# Tuning an antibody Fv against a Sulfolobaceae dehydrogenase

The target is a dehydrogenase from Sulfolobaceae, possibly just one domain of it. The site is mostly helical, mixing methionines and aliphatic side chains with polar and charged ones, and extends to the chain's C-terminal tail.

Target sequence: MSSNLDPVQIAKMPFTERNDAIMHAFNLLLNLDDKSKLEAFKGLLTALGTKAKDEEYINWCDSTLRVLSMYPDDVIKAVLSLRMKAVSELPKELQEKDQKMVTQVLNGLDPSIKEKILKEMKS

Starting Fv: VH: QVQLQQSGPRLVRPSQTLSLTCAISGDSVTSLGSEWSWIRQSPSRGLEWLGRTYFRYVWFNDYAVSVKSRITVNPDTSRNQFTLQLNSVTPEDTALYYCARARVIFTENIIRYFDYWGQGTLVTVSS VL: QSALTQPASVSGSPGQSITISCTGTSSNIGGNNNVNWYQQHPDKAPKVLLYEVSKRPSGVSSRFSGSKSGNTASLTISGLQAEDQADYHCSSFVGGKEWVFGGGTKLTVL

Predicted starting complex, target first:
Amino acid sequence: MSSNLDPVQIAKMPFTERNDAIMHAFNLLLNLDDKSKLEAFKGLLTALGTKAKDEEYINWCDSTLRVLSMYPDDVIKAVLSLRMKAVSELPKELQEKDQKMVTQVLNGLDPSIKEKILKEMKS
Amino acid sequence: QVQLQQSGPRLVRPSQTLSLTCAISGDSVTSLGSEWSWIRQSPSRGLEWLGRTYFRYVWFNDYAVSVKSRITVNPDTSRNQFTLQLNSVTPEDTALYYCARARVIFTENIIRYFDYWGQGTLVTVSS
Amino acid sequence: QSALTQPASVSGSPGQSITISCTGTSSNIGGNNNVNWYQQHPDKAPKVLLYEVSKRPSGVSSRFSGSKSGNTASLTISGLQAEDQADYHCSSFVGGKEWVFGGGTKLTVL
Repeated sequence: MSSNLDPVQIAKMPFTERNDAIMHAFNLLLNLDDKSKLEAFKGLLTALGTKAKDEEYINWCDSTLRVLSMYPDDVIKAVLSLRMKAVSELPKELQEKDQKMVTQVLNGLDPSIKEKILKEMKS
Repeated sequence: QVQLQQSGPRLVRPSQTLSLTCAISGDSVTSLGSEWSWIRQSPSRGLEWLGRTYFRYVWFNDYAVSVKSRITVNPDTSRNQFTLQLNSVTPEDTALYYCARARVIFTENIIRYFDYWGQGTLVTVSS
Repeated sequence: QSALTQPASVSGSPGQSITISCTGTSSNIGGNNNVNWYQQHPDKAPKVLLYEVSKRPSGVSSRFSGSKSGNTASLTISGLQAEDQADYHCSSFVGGKEWVFGGGTKLTVL
């Protein structure tokens, strides 16, 4: 994040620009080791939870789930598991906000994308 | 500190529904790091896991094959509790019933173990 | 008829080491690291001793250790003490959806 955009600024972008930025961020993220991925998730979620409007947080989650759904099932499962680990290590207030925001996103998500994501949330 | 407090009747007649409640303090029933189970214990079968409910932004359930046709485990987020309903009970369902929290550690291989248990409810199914 | 087989009882004298076995299959023990051990004193709920085969939660004595070889997991209690007299249960989480338990082992401290 030292060069340009933070997750809150990406969350404010129009849909297509936001999705492109998130796709690029995913490619970088997936090349990190697991410890670095975990810290990146915790940092992103903290910034969103403390600095973003609810609508911006929701837009971030919607775009990240859409981008993630384009990956193979095993990648989806690994990313979701690591994200849940990151959330579990956040302060309780931020955990509660994330639960509220993500539940809302899933309820409104395109059914085929939602089904693919929920399949990999089991277990 | 997490505590699980059980309530419900101790005597149930055959063919009726066994209903137990587990109230949670010190944790949330919607915690991503927790999964909520019912486990029973009898001299003839030892510890027997019955089913679970858990929240991953939506609710999931899994039930033991031996009871899956008769069991329901439901969360109640407003009261921060979860319940067991076991339909059509017989004397074979007489047991000491526990609710339990499984702590979940999200690693490459998800780690699970039961770290908090309720006090136990001895339920007798008798005519 | 337990999915995991434990000896019904074991005994030992104070200061000895004892081992309790838990034997299953490749799916529930051999290829599965979600193997746990619980201690249960009379009229008490079980208490976790070990998880992921050999890891101890905070507050569990280093006298309790675990291992796995093939389809058998083992709980070892070193420096046996009178308070170790209890029932011991192994468990595993199988197929991403269900828990199975051993039949339990009664440990008597002589």

HC and LC denote the binder's heavy and light chains, and numbering is sequential along each chain. All structures and binding outcomes here are computed predictions, not assay measurements. Each mutant is built on the best design so far, the incumbent, and compared with it.

## 1. HC Y57F

HC Tyr57, in CDR-H2, hydrogen-bonds to target Arg83 and Asp98, and through its backbone to Thr103. It also lies against target Asp98, Gln99, Val102, Leu106 and Met121.

The Y57F change sharply decreases predicted affinity, and no reliable pose emerges. Phenylalanine keeps the ring and lacks only the hydroxyl, so that group's hydrogen bonds probably anchor the loop. The starting design stays.

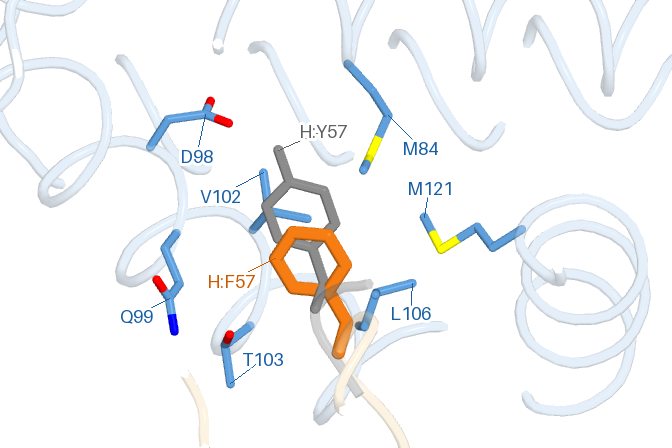
HC Y57F, with the old side chain gray, the new one orange, and target residues including Asp98, Gln99 and Val102 blue. Each close-up shows one of several predicted models, with close polar atoms joined by dashes; the text goes by what most predictions agree on, which may be fewer bonds.

## 2. HC S31M, R56V and Y57R

HC Ser31, in CDR-H1, has no steady contact. HC Arg56, in CDR-H2, rests on target Met84 and Met121, beside the network around HC Tyr57.

Next to the incumbent, this mutant is predicted to bind far worse. It has no trustworthy pose and is dropped. Losing the tyrosine is a likely cause, though the three substitutions cannot be separated.

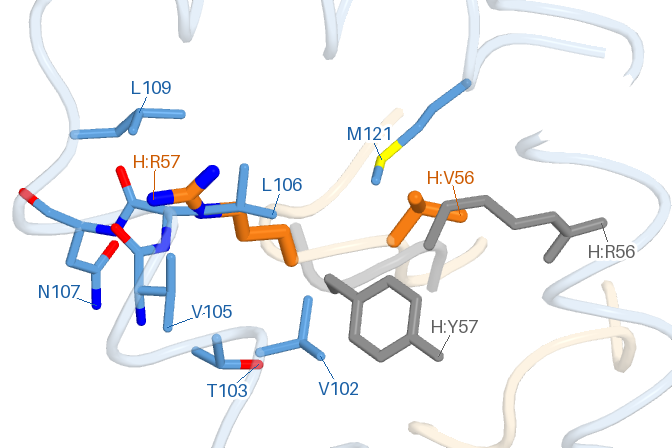
HC Y57R and R56V laid onto the earlier design's pose, near target Val102, Leu106 and Met121.

## 3. HC G33H

Let's talk about G33H, which replaces a CDR-H1 glycine that has no steady target contact.

It badly hurts predicted binding, leaves the placement uncertain and is not kept. Histidine may be hard to accommodate among these particular neighbours, but no contacts establish that.

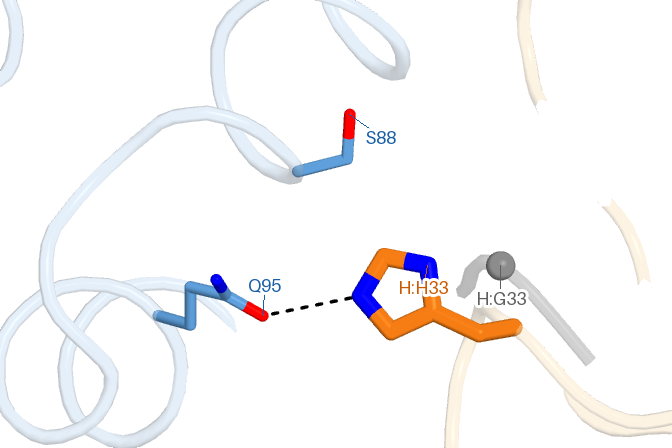
HC G33H with target Ser88 and Gln95.

## 4. HC L32I, G33H and T107D

HC Leu32, in CDR-H1, sits against target Met84 and Val87. Neither HC Gly33 nor HC Thr107, in CDR-H3, has a consistent partner.

The prediction for this trio is affinity-enhancing, and it becomes the incumbent. HC Ile32 keeps the leucine's contacts and adds target Ser88. HC His33 also meets Ser88 and hydrogen-bonds to target Gln95, while HC Asp107 only grazes target Lys85.

Elsewhere, HC Tyr57 reaches target Met84, and the backbones of HC Asn61 and Phe106 bond to target Lys122 and Lys85, respectively. HC Thr30 loses a hydrogen bond to target Gln99. Since G33H fares poorly alone, context matters. Perhaps the β-branched isoleucine positions the histidine, but no single substitution can take the credit.

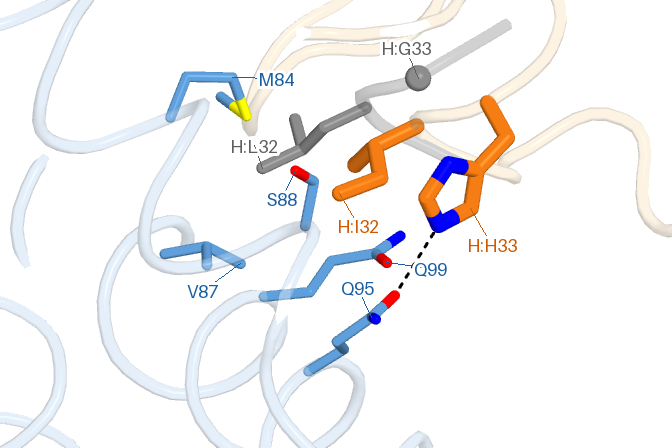
HC L32I and G33H with target Met84, Val87, Ser88 and Gln95.

## 5. HC R112N

HC Arg112, in CDR-H3, hydrogen-bonds to the backbone and side chain of target Ser123, the last residue.

The R112N change greatly decreases modelled affinity and gives no dependable pose, so arginine stays. Asparagine is shorter and neutral, and the chain end may favor both reach and positive charge.

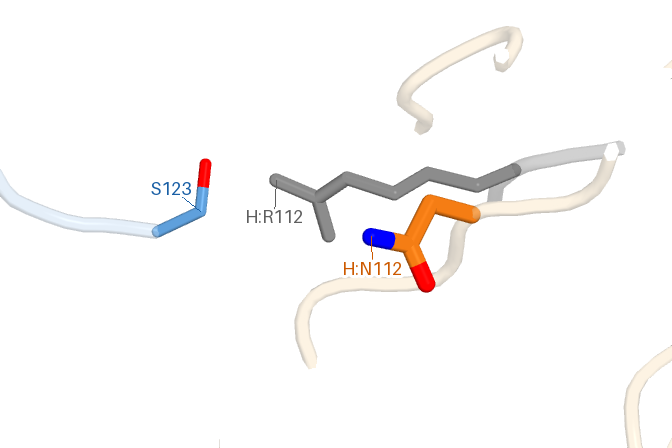
HC R112N with target Ser123.

## 6. HC Y57R

HC Tyr57 still bonds to target Arg83 and Asp98, with Met84 now among its hydrophobic partners.

Compared with the incumbent, Y57R is expected to bind far worse, and it is discarded without a convincing pose. Flexible, charged arginine probably suits the hydrophobic surface poorly, and target Arg83 may repel it.

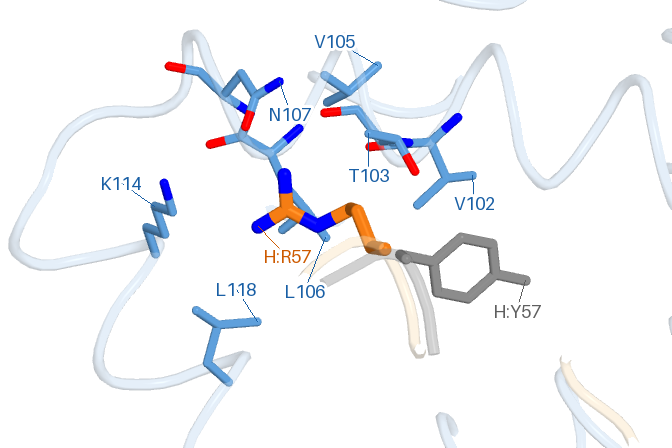
HC Y57R laid onto the earlier design's pose, near target Val102, Leu106 and Leu118.

## 7. HC R52K, Y57I and I110P

Now consider replacing HC Tyr57 along with HC Arg52 in CDR-H2 and HC Ile110 in CDR-H3, which both just brush target Ser123.

This severely hurts predicted binding, leaves the pose unresolved and is rejected. Isoleucine has neither ring nor hydroxyl, which could be explanation enough, although proline may also distort CDR-H3.

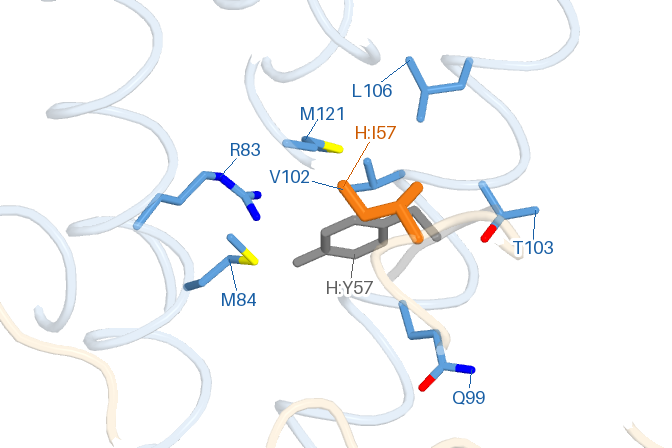
HC Y57I with target Arg83, Met84, Val102 and Met121.

## 8. HC I32N

HC Ile32 covers target Met84, Val87 and Ser88.

The computed verdict on I32N is strongly affinity-reducing, so isoleucine stays. Asparagine makes only glancing contact with target Gln99, and HC Thr30 loses its backbone hydrogen bond to that residue. A polar amide is probably a poor match for this largely nonpolar patch.

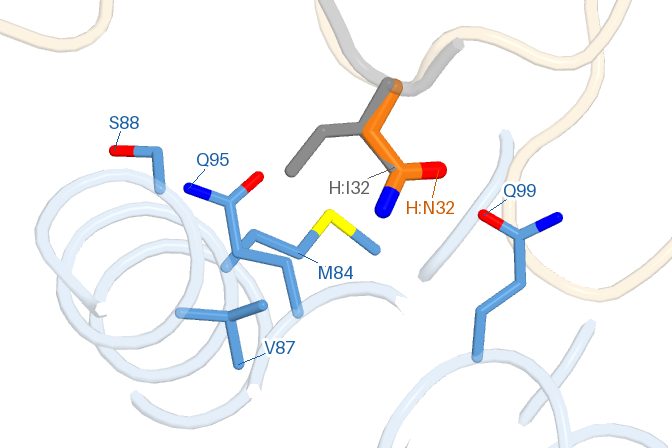
HC I32N with target Met84, Val87, Ser88 and Gln99.

## 9. HC Y54M

HC Tyr54, in CDR-H2, hydrogen-bonds to the backbone of target Ser123.

The Y54M change steeply lowers predicted affinity, yields no credible pose and is set aside. Methionine cannot donate that bond, and the missing ring may also have supported the loop's shape.

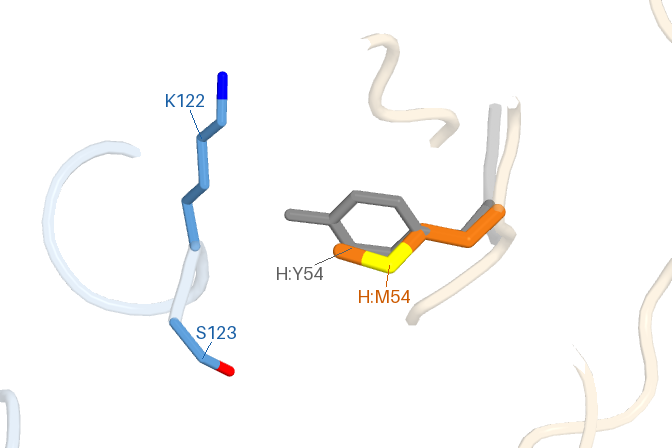
HC Y54M with target Lys122 and Ser123.

## 10. HC H33Y, Y54Q and F60M

HC His33 engages target Ser88 and Gln95, and HC Tyr54 bonds to target Ser123. HC Phe60, in CDR-H2, leans on target Met121 and Lys122.

Next to the incumbent, this mutant is modelled as binding far worse. It cannot be placed reliably and is dropped. Disturbing helix and tail contacts together may be too much, but the blame cannot be divided.

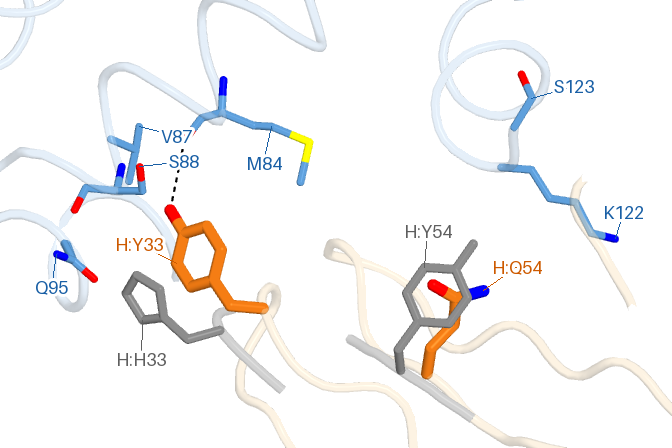
HC H33Y and Y54Q with target Ser88, Gln95, Lys122 and Ser123.

## 11. HC R112Y

Let's look at R112Y, another replacement for the arginine that bonds to target Ser123.

It hurts predicted binding greatly and is not kept. The tyrosine touches and hydrogen-bonds to Ser123, though no longer to its backbone. HC Glu35 gains a hydrogen bond to the same serine, and HC Ile110 settles against it. These contacts hardly explain so large a drop. As with R112N, lost positive charge may matter.

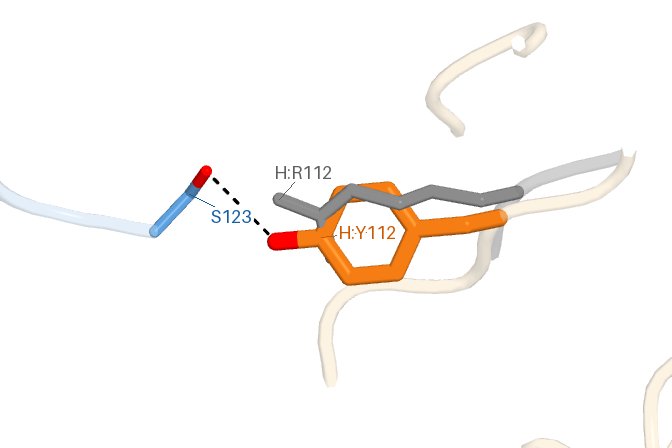
HC R112Y with target Ser123.

## 12. HC R56K

In the incumbent, HC Arg56 contacts only target Met84.

The prediction for R56K is roughly affinity-neutral, so the incumbent stands. Lysine touches target Met84 and Met121 and hydrogen-bonds to Ser123. The extra contacts bring no clear benefit, perhaps because a charge still sits beside the methionines.

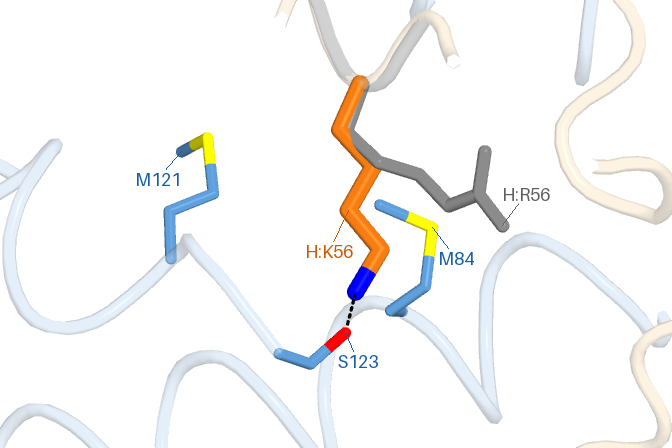
HC R56K with target Met84, Met121 and Ser123.

## 13. HC F106Y

HC Phe106, in CDR-H3, lies across target Met84, Lys85 and Ser88, with its backbone bonded to Lys85.

The F106Y change increases predicted affinity and is carried forward. The contacts are unchanged, so they do not explain the gain. The hydroxyl may simply suit a partly exposed position.

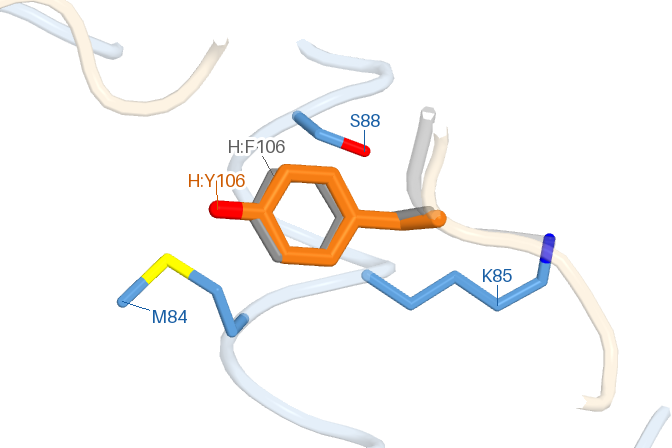
HC F106Y with target Met84, Lys85 and Ser88.

## 14. HC I32Y, R56K and D107I

HC Ile32 meets target Met84, Val87 and Ser88. HC Arg56 also touches Met84, and HC Asp107 skims target Lys85.

Against the incumbent, this mutant is predicted to bind far worse and is discarded. HC Tyr32 contacts target Met84, Val87 and Gln99, HC Lys56 trades Met84 for a bond to target Ser123, and HC Ile107 grazes target Ser81.

HC His33 loses its bond to target Gln95, and HC Tyr106 leaves target Ser88. The bulky HC Tyr32 plausibly displaces its neighbours, although this mutant does not isolate it.

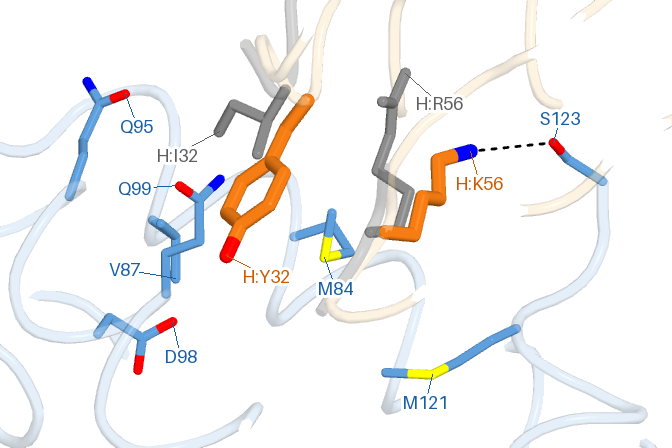
HC I32Y and R56K with target Met84, Val87, Gln99 and Ser123.

## 15. HC R56P, V58T and D107L

Now take HC Arg56, resting on target Met84, together with HC Val58 of CDR-H2, on target Leu118, and HC Asp107, near target Lys85.

Replacing them leaves predicted binding about the same, and the incumbent stays. HC Pro56 touches target Met121 and bonds through its backbone to Gln99. HC Thr58 keeps target Leu118, and HC Leu107 brushes target Lys85.

Meanwhile, HC Tyr57 loses target Leu106, and HC Arg112 loses its bond to the target Ser123 backbone. The gains and losses may cancel.

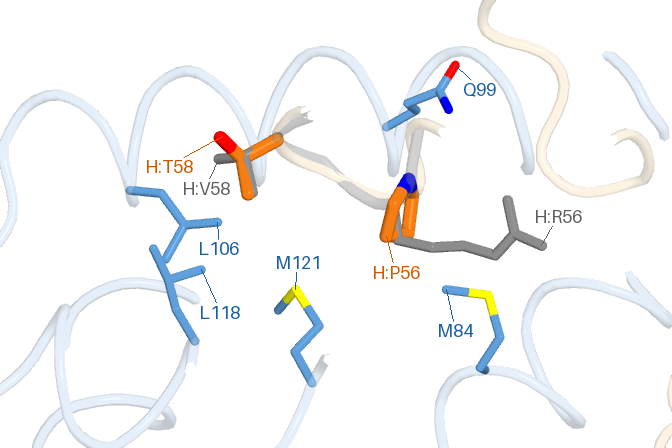
HC R56P and V58T with target Gln99, Leu118 and Met121.

## 16. HC R56L

HC Arg56 still has target Met84 as its sole partner.

The computed verdict on R56L is affinity-enhancing, and it becomes the incumbent. Leucine spans target Met84 and Met121. Lysine reaches both without a gain, so the advantage probably comes from covering them with an uncharged, hydrophobic side chain.

The surroundings shift too. HC Asp107 forms a salt bridge with target Lys85, while HC Arg52 approaches the like-charged target Lys122. HC Ile32 loses target Val87, HC Phe60 loses target Met121, and HC Tyr54 loses its bond to target Ser123.

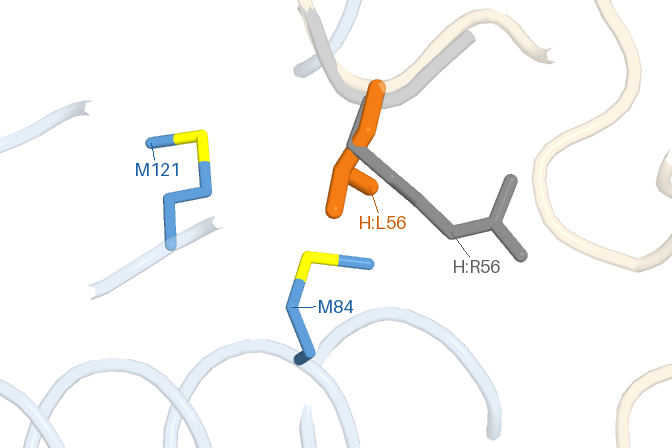
HC R56L with target Met84 and Met121.

## The final design

Mutant 16 is the overall best, carrying HC L32I, G33H, R56L, F106Y and T107D with the LC unchanged. It is predicted to bind far better than the start, and its interface is modelled with confidence.

Final Fv: VH: QVQLQQSGPRLVRPSQTLSLTCAISGDSVTSIHSEWSWIRQSPSRGLEWLGRTYFLYVWFNDYAVSVKSRITVNPDTSRNQFTLQLNSVTPEDTALYYCARARVIYDENIIRYFDYWGQGTLVTVSS VL: QSALTQPASVSGSPGQSITISCTGTSSNIGGNNNVNWYQQHPDKAPKVLLYEVSKRPSGVSSRFSGSKSGNTASLTISGLQAEDQADYHCSSFVGGKEWVFGGGTKLTVL

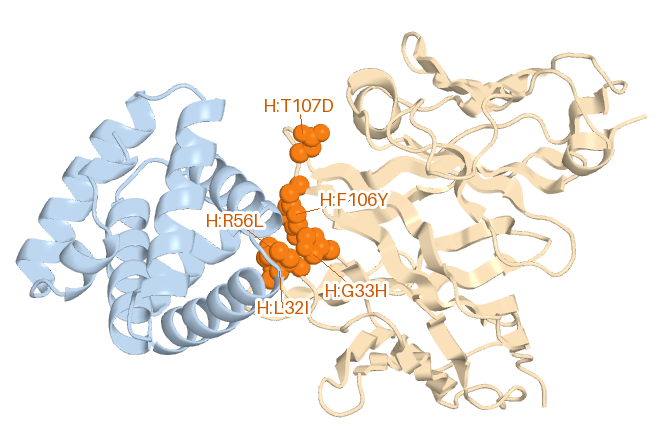
The whole final complex, with the target pale blue, the binder pale orange and side chains that differ from the start as orange spheres.

## What this target wants

The predictions favor an HC-led interface centred on HC Tyr57, whose ring covers hydrophobic surface while its hydroxyl bonds to target Arg83 and Asp98. Around target Met84, they favor aliphatic side chains at HC 32 and 56 and tyrosine at HC 106.

Polar partners complete the modelled site. HC His33 bonds to target Gln95, and HC Asp107 and framework Asp62 pair with target Lys85 and Lys122, respectively. The histidine is favored only as tested alongside L32I and T107D.

The predictions also favor keeping HC Tyr54 and Arg112, although neither has a steady target contact in the final model. They argue against replacing HC Tyr57, even with phenylalanine, and against a small polar residue, or probably a bulky aromatic one, at HC 32.